Q: The target is the arsenical resistance operon trans-acting repressor ArsD, from Enterococcus: MIKLECFILSENFSSNIDFEIFESINNNVFKENYFLIKGESLETHIIFLDEDKKSLVNNRKVQKYYDENDVSVFPLVLLNDEIISRGRFLSSGELADILDIGLSTQQNPELENE

The starting nanobody, numbered sequentially along its chain: QVQLVESGGGLVQAGGSLRLSCAASGSIANIFNPGWYRQAPGKQRELVATIIFGKLLLYADSVKGRFTISRDNAKNTVYLQMNSLKPEDTAVYYCRHKKRVGGIDVAYWGQGTQVTVSS

Modelled complex:
Amino acid sequence: MIKLECFILSENFSSNIDFEIFESINNNVFKENYFLIKGESLETHIIFLDEDKKSLVNNRKVQKYYDENDVSVFPLVLLNDEIISRGRFLSSGELADILDIGLSTQQNPELENE
Amino acid sequence: QVQLVESGGGLVQAGGSLRLSCAASGSIANIFNPGWYRQAPGKQRELVATIIFGKLLLYADSVKGRFTISRDNAKNTVYLQMNSLKPEDTAVYYCRHKKRVGGIDVAYWGQGTQVTVSS
Repeated sequence: MIKLECFILSENFSSNIDFEIFESINNNVFKENYFLIKGESLETHIIFLDEDKKSLVNNRKVQKYYDENDVSVFPLVLLNDEIISRGRFLSSGELADILDIGLSTQQNPELENE
Repeated sequence: QVQLVESGGGLVQAGGSLRLSCAASGSIANIFNPGWYRQAPGKQRELVATIIFGKLLLYADSVKGRFTISRDNAKNTVYLQMNSLKPEDTAVYYCRHKKRVGGIDVAYWGQGTQVTVSS
């Protein structure tokens, strides 16, 4: 079981291609295809802390950064409750390595809403 | 009604290349999540490569680094470029699309194209 969590502060958040990729893996269509290839489930969460502070109760490491008001460390990315990235989202290559899959992105993606 | 027609299969020597095509026609508005599956004799059909949300390309471990899925929206055609082919790649290859109809995802399949890789 892999759990990936991304903790974000809206005040200094700027969407980019890496975040858009994480949003895509956070969708049931991706998780269904992941299961077909790996035989395992994937758990993902995207958490905007200034909108949903309940998640801090279960994430003491994130709580510490949030209480210290160090906004520069966000976004924080956790793999199975361990921080693996600070101040940036994971690249598609990093996600592919973590998930142990062949994953790449198209240069000119087409609009598919699933 | 969605129709999918695969082409480009055939006989090739190990180490060779083939490019499969899957042309979609009919009621193709809102088709999504195109993919290639394959089925070898006596085996279950398995996912080979798929496109998710028009941008994420996902591959089975046995083909990553050798196969590339792509799409040409102007032609409503999905491709599978197969390089460094091995005898283990011998199978009937099927194209699949999904279409959301009334909140339900419906799968559409082509009739398949044979790929045979000789040693």

A: Every structure and binding outcome here is a computed prediction, not a measurement.

Q: Briefly, what does P34K+I52H+L56N do to binding?

A: It greatly impairs predicted binding. In the template, the best design so far, CDR2's I52 rests on target F30 and N33, and L56 on target I21, S24 and L103; CDR1's P34 has no steady contact. The variant cannot be placed reliably. Polar replacements may suit this greasy patch poorly, but no mutation is isolated.

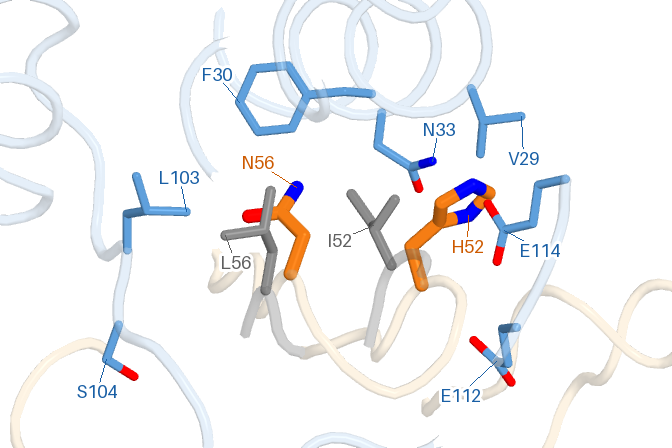
I52H+L56N overlaid on the template's pose near target F30, N33 and L103, with old side chains gray, new ones orange and target residues blue. Throughout, dashed lines are the polar contacts of just the one model drawn; the text goes by what most predictions agree on, which may be fewer bonds.

Q: Is Y59I better, worse or the same as the template?

A: Far worse, by prediction. CDR2's Y59 lies against target G102 and hydrogen-bonds to it, backbone to backbone. Isoleucine keeps those backbone atoms, yet the binding mode becomes uncertain, suggesting that the tyrosine side chain matters too.

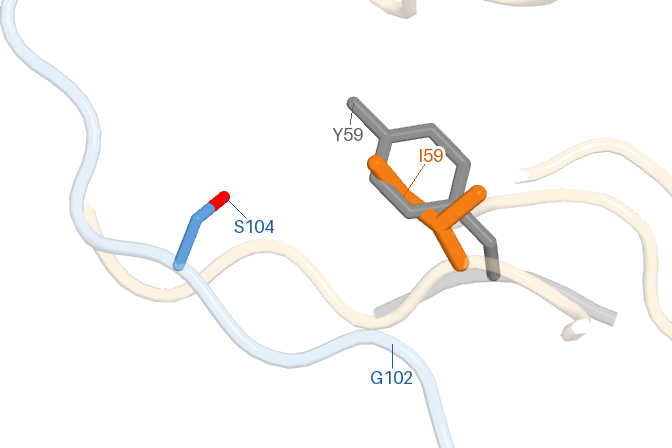
Y59I beside target G102 and S104.

Q: Is F53W+L58F+Y59R likely to hurt the interaction?

A: Yes, it is predicted to hurt badly. In CDR2, F53 contacts target S24, N27 and E114, while L58 sits against target N33, I37 and I101. No dependable pose emerges. Larger rings may crowd the interface, though losing Y59 could be enough.

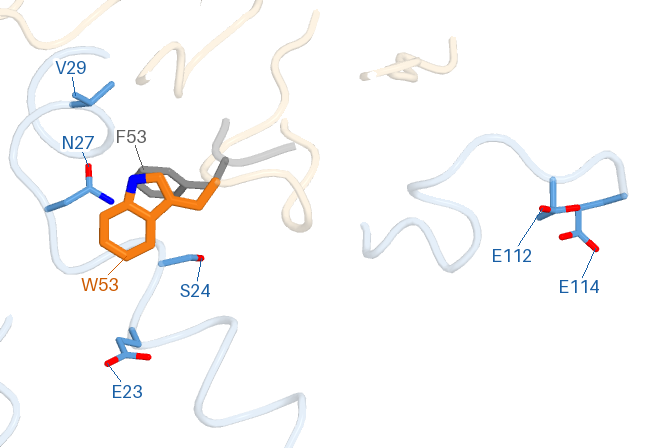
F53W near target S24, N27 and V29.

Q: What about G54T?

A: Predicted binding barely changes. CDR2's G54 only grazes target Q106, P109 and E112, and threonine grazes just Q106. This peripheral position apparently has room for a small side chain. The template stays.

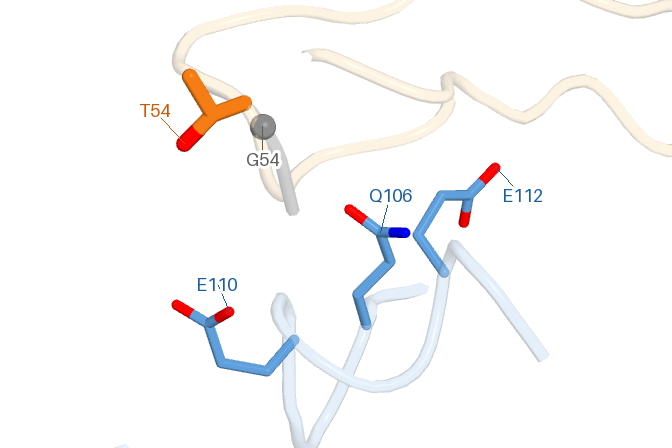
G54T near target Q106, E110 and E112.

Q: How does L58A compare with the template?

A: It is predicted to be worse. Alanine probably cannot fill the space leucine occupies against target N33, I37 and I101, and the complex is no longer modelled with confidence.

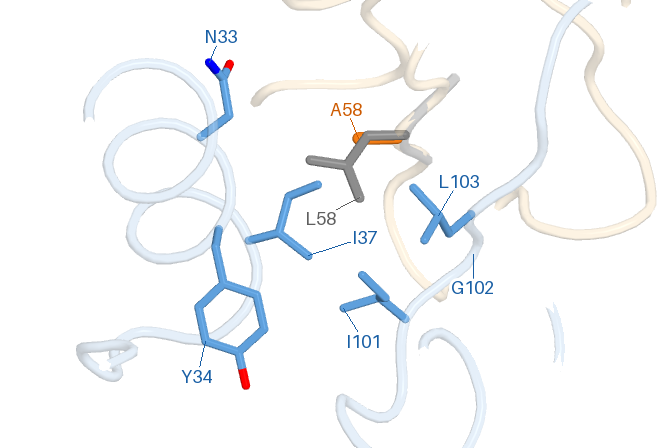
L58A overlaid on the template's pose near target N33, I37 and I101.

Q: Would F32L+F53Y+L56G harm binding?

A: Yes, severely in the prediction. In the template, CDR1's F32 touches target E114, F53 lies on target S24 and N27, and L56 covers target I21 and L103. The variant has no trustworthy pose. Removing the leucine side chain is a plausible cause, but the mutations cannot be separated.

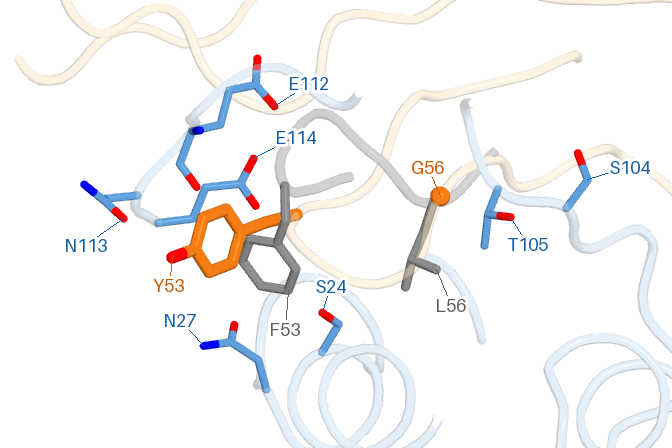
F53Y+L56G overlaid on the template's pose near target S24, N27 and S104.

Q: And the effect of I52F?

A: It impairs predicted binding. Isoleucine fits against target F30 and N33, whereas phenylalanine leaves the placement unresolved. Both are hydrophobic, so size or shape is the likelier problem.

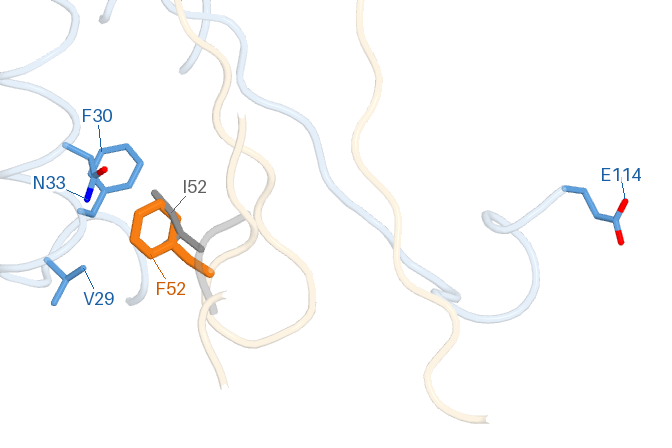
I52F beside target V29, F30 and N33.

Q: Where does N33I+I52Y+Y59Q stand against the template?

A: Far below it in predicted binding, with no convincing pose. The binder's N33, in CDR1, only brushes the target. The other mutations again put a ring at 52 and remove tyrosine from beside target G102, so either could be responsible.

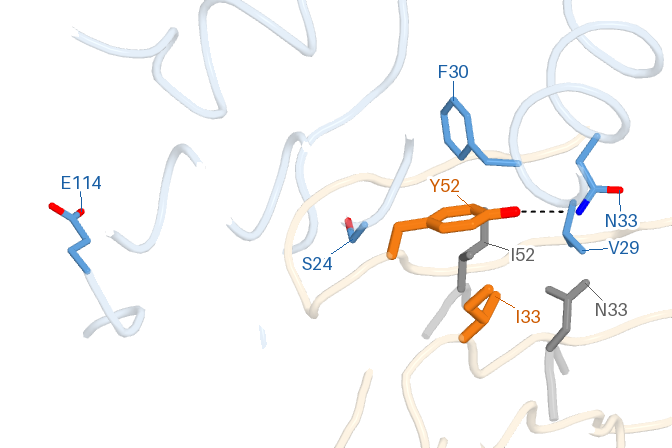
N33I+I52Y near target V29, F30 and N33.

Q: Is L58M likely to weaken the interaction?

A: No, it is predicted to help. Methionine keeps leucine's contacts with target N33, I37 and I101 and also reaches target F30 and Y34, although the binder's L56 slips off target I21 and S24. A longer, flexible side chain seems to fill this hydrophobic site better. This becomes the template.

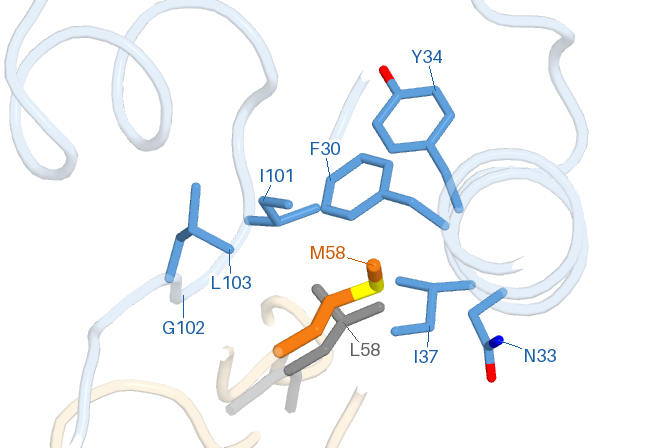
L58M among target F30, N33, Y34, I37 and I101.

Q: What does T50F+K55G+Y59T do?

A: It sharply impairs predicted binding and leaves the pose in doubt. In the template's CDR2, T50 touches target N33, while K55 forms a salt bridge with target E20 and a backbone hydrogen bond with target Q106. Added bulk, lost charge and the missing Y59 are all possible causes.

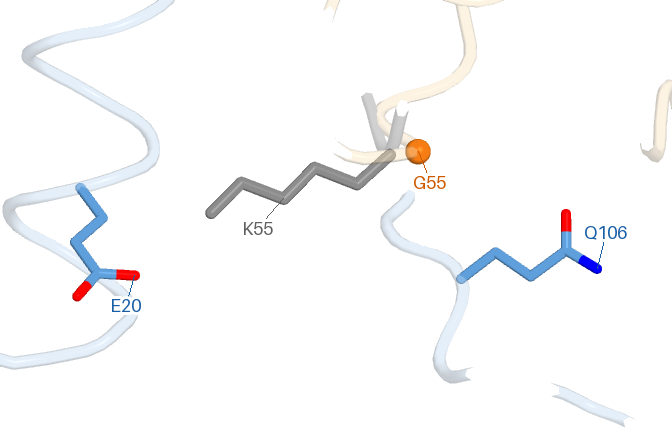
K55G overlaid on the template's pose near target E20 and Q106.

Q: Is K55R better, worse or the same?

A: About the same, by prediction. Arginine preserves the E20 salt bridge and Q106 backbone bond, and adds packing against target E20 and P109. Either positive side chain seems adequate, and the template keeps lysine.

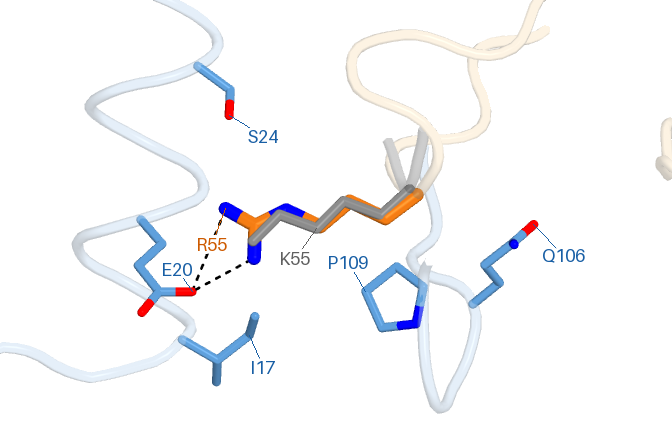
K55R near target E20, Q106 and P109.

Q: Would T50A+F53W+L57I hurt?

A: Yes, the predicted loss is large. In the template, CDR2's L57 hydrogen-bonds through its backbone to target S104 and leans on Q106, T50 meets target N33, and F53 covers target S24, N27 and V29. The variant finds no reliable placement. Tryptophan at 53 again accompanies a loss, but never alone.

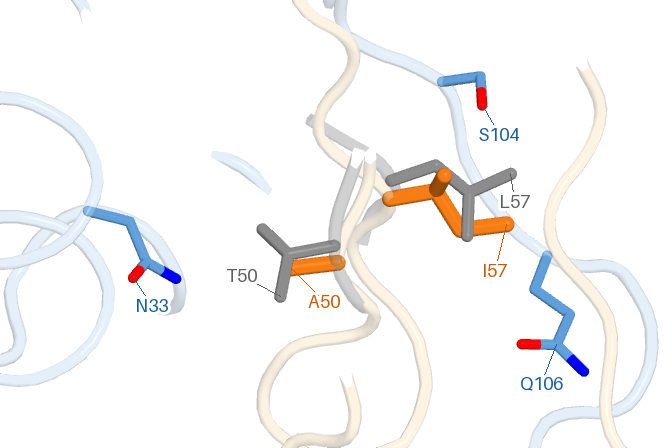
T50A+L57I near target N33, S104 and Q106.

Q: Briefly, what about A107D?

A: It improves predicted binding and joins the template. Neither alanine nor aspartate at this CDR3 position steadily touches the target. Elsewhere, F53 gains target F30, while T50 and I52 lose target N33. The contacts do not explain the gain.

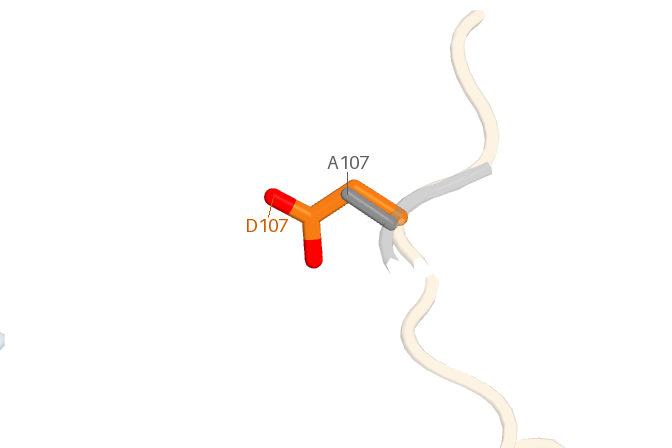
A107D, with no target residue close enough to draw.

Q: How does N33D+L57G compare with the template?

A: It is predicted to be better, and both mutations carry forward. The binder's D33, like the asparagine, barely reaches target V29. G57 gives up packing on target Q106 but keeps the backbone bond to S104. The binder's I51 now meets Q106, and Y59 gains packing on target L103 and a hydrogen bond to S104. Glycine may let CDR2 settle against this strand, though its effect is not isolated.

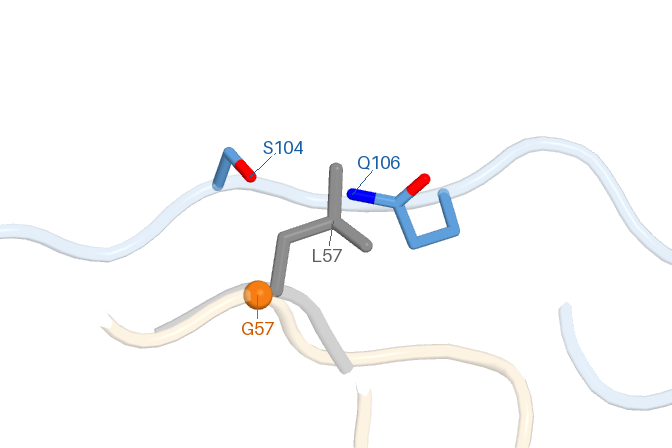
L57G beside target S104 and Q106.

Q: Is K55R likely to hurt on this template?

A: No, predicted binding stays about the same. Lysine here makes only the backbone bond to target Q106. Arginine adds a salt bridge to target E20 and contact with I17, yet these bring no clear benefit, so it is not kept.

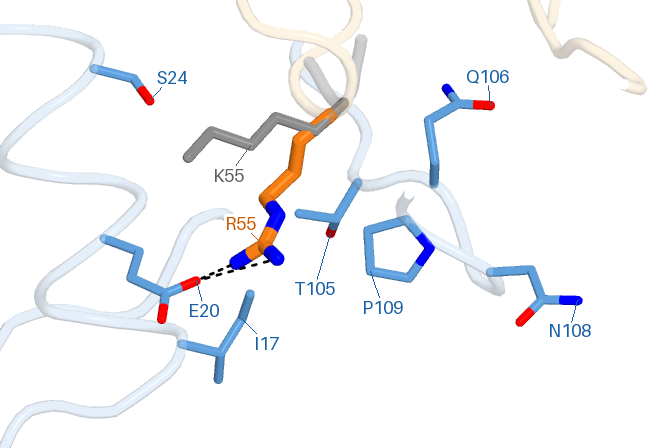
K55R near target I17, E20 and Q106.

Q: What does N30D+P34E+K55R do?

A: It improves predicted binding and becomes the template. R55 bridges to target E20 and packs on I21. CDR1 positions 30 and 34 have no steady contact before or after, but the binder's F32 and D33 now pack on target V29, and D33 hydrogen-bonds to target N33. Since K55R alone changes little, the CDR1 mutations may contribute by repositioning their loop.

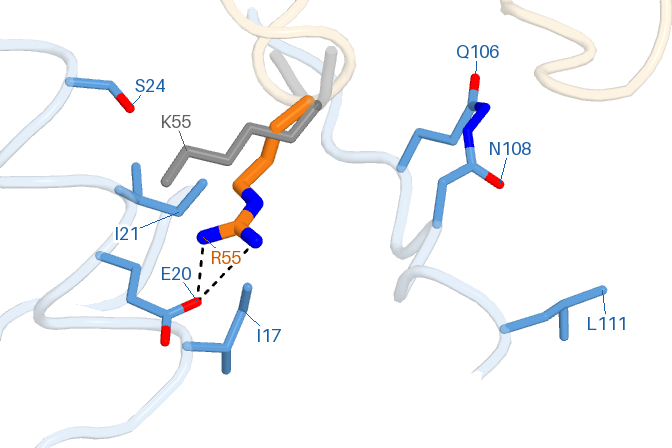
K55R near target E20, I21 and Q106.

Q: Is T50L+G57S better, worse or the same?

A: Far worse, in the prediction. L50 still touches target N33, and S57 keeps the S104 backbone bond while adding a hydrogen bond to target Q106. However, Y59 loses its packing on target L103 and its hydrogen bond to S104, and framework L47 leaves target L36. Extra bulk at either position may dislodge these neighbors.

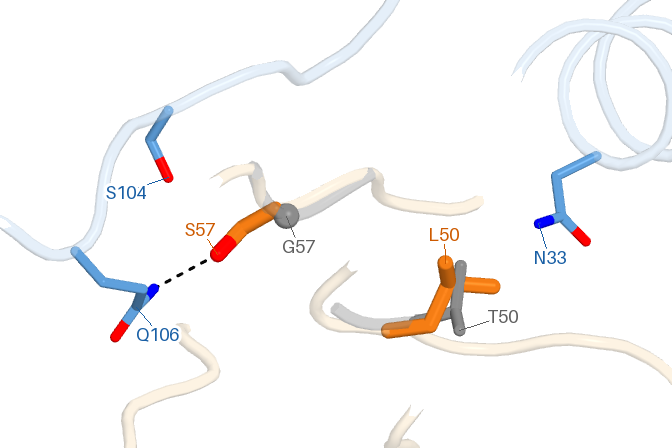
T50L+G57S near target N33, S104 and Q106.

Q: Would I51T+R55Q harm the interaction?

A: No, it is predicted to stay about the same. In CDR2, T51 loses isoleucine's contact with target Q106. Q55 trades the salt bridge for hydrogen bonds to target E20 and S24, keeping the I21 contact and Q106 backbone bond. Positive charge seems dispensable here, though the mutations could offset each other. The template stays.

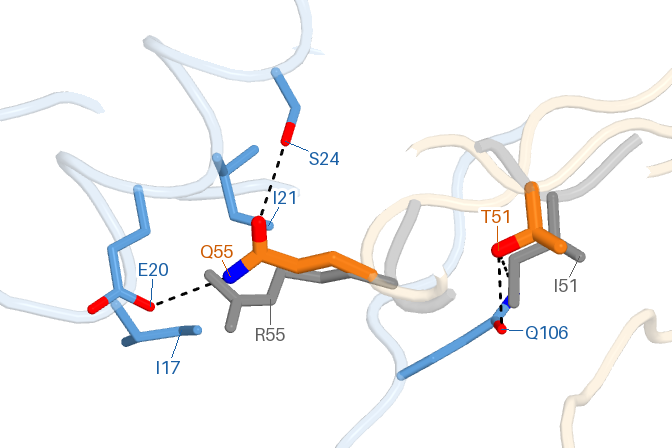
I51T+R55Q near target E20, S24 and Q106.

Q: Which design is best overall?

A: The one carrying N30D+N33D+P34E+K55R+L57G+L58M+A107D, with a confidently modelled interface and far better predicted binding than the start: QVQLVESGGGLVQAGGSLRLSCAASGSIADIFDEGWYRQAPGKQRELVATIIFGRLGMYADSVKGRFTISRDNAKNTVYLQMNSLKPEDTAVYYCRHKKRVGGIDVDYWGQGTQVTVSS

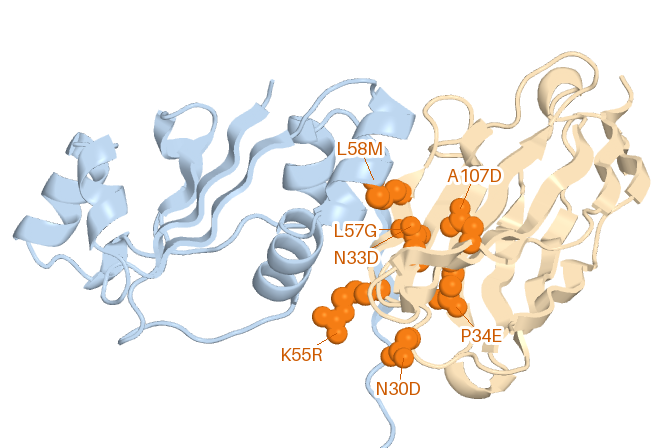
The final complex, with the target pale blue, the binder pale orange and side chains that differ from the start as orange spheres.

Q: What does this target want from a binder?

A: The predictions favor an interface carried mainly by CDR2. The backbone at binder positions 55, 57 and 59 pairs with target Q106, S104 and G102, while hydrophobic side chains cover the neighboring helices: I52 on V29 and F30, F53 on S24, N27 and V29, L56 on I21, F30 and L103, and M58 on F30, Y34 and I37.

They favor flexible methionine at 58, isoleucine at 52 and tyrosine at 59. Threonine at 50 and glycine at 57 also look suitable, though that evidence comes from combined mutations. Position 55 accepts lysine, arginine or glutamine facing target E20. Around this core, framework L47 packs on target L36 and I37, and binder D61 and K64 form salt bridges with target K38 and D100. Acidic residues in CDR1 and at 107 accompany predicted gains, mostly without direct contacts to explain them.

The predictions argue against a ring at 52, alanine at 58 and replacing Y59. Less certainly, they disfavor tryptophan at 53, a small or polar residue at 56, and added bulk at 50.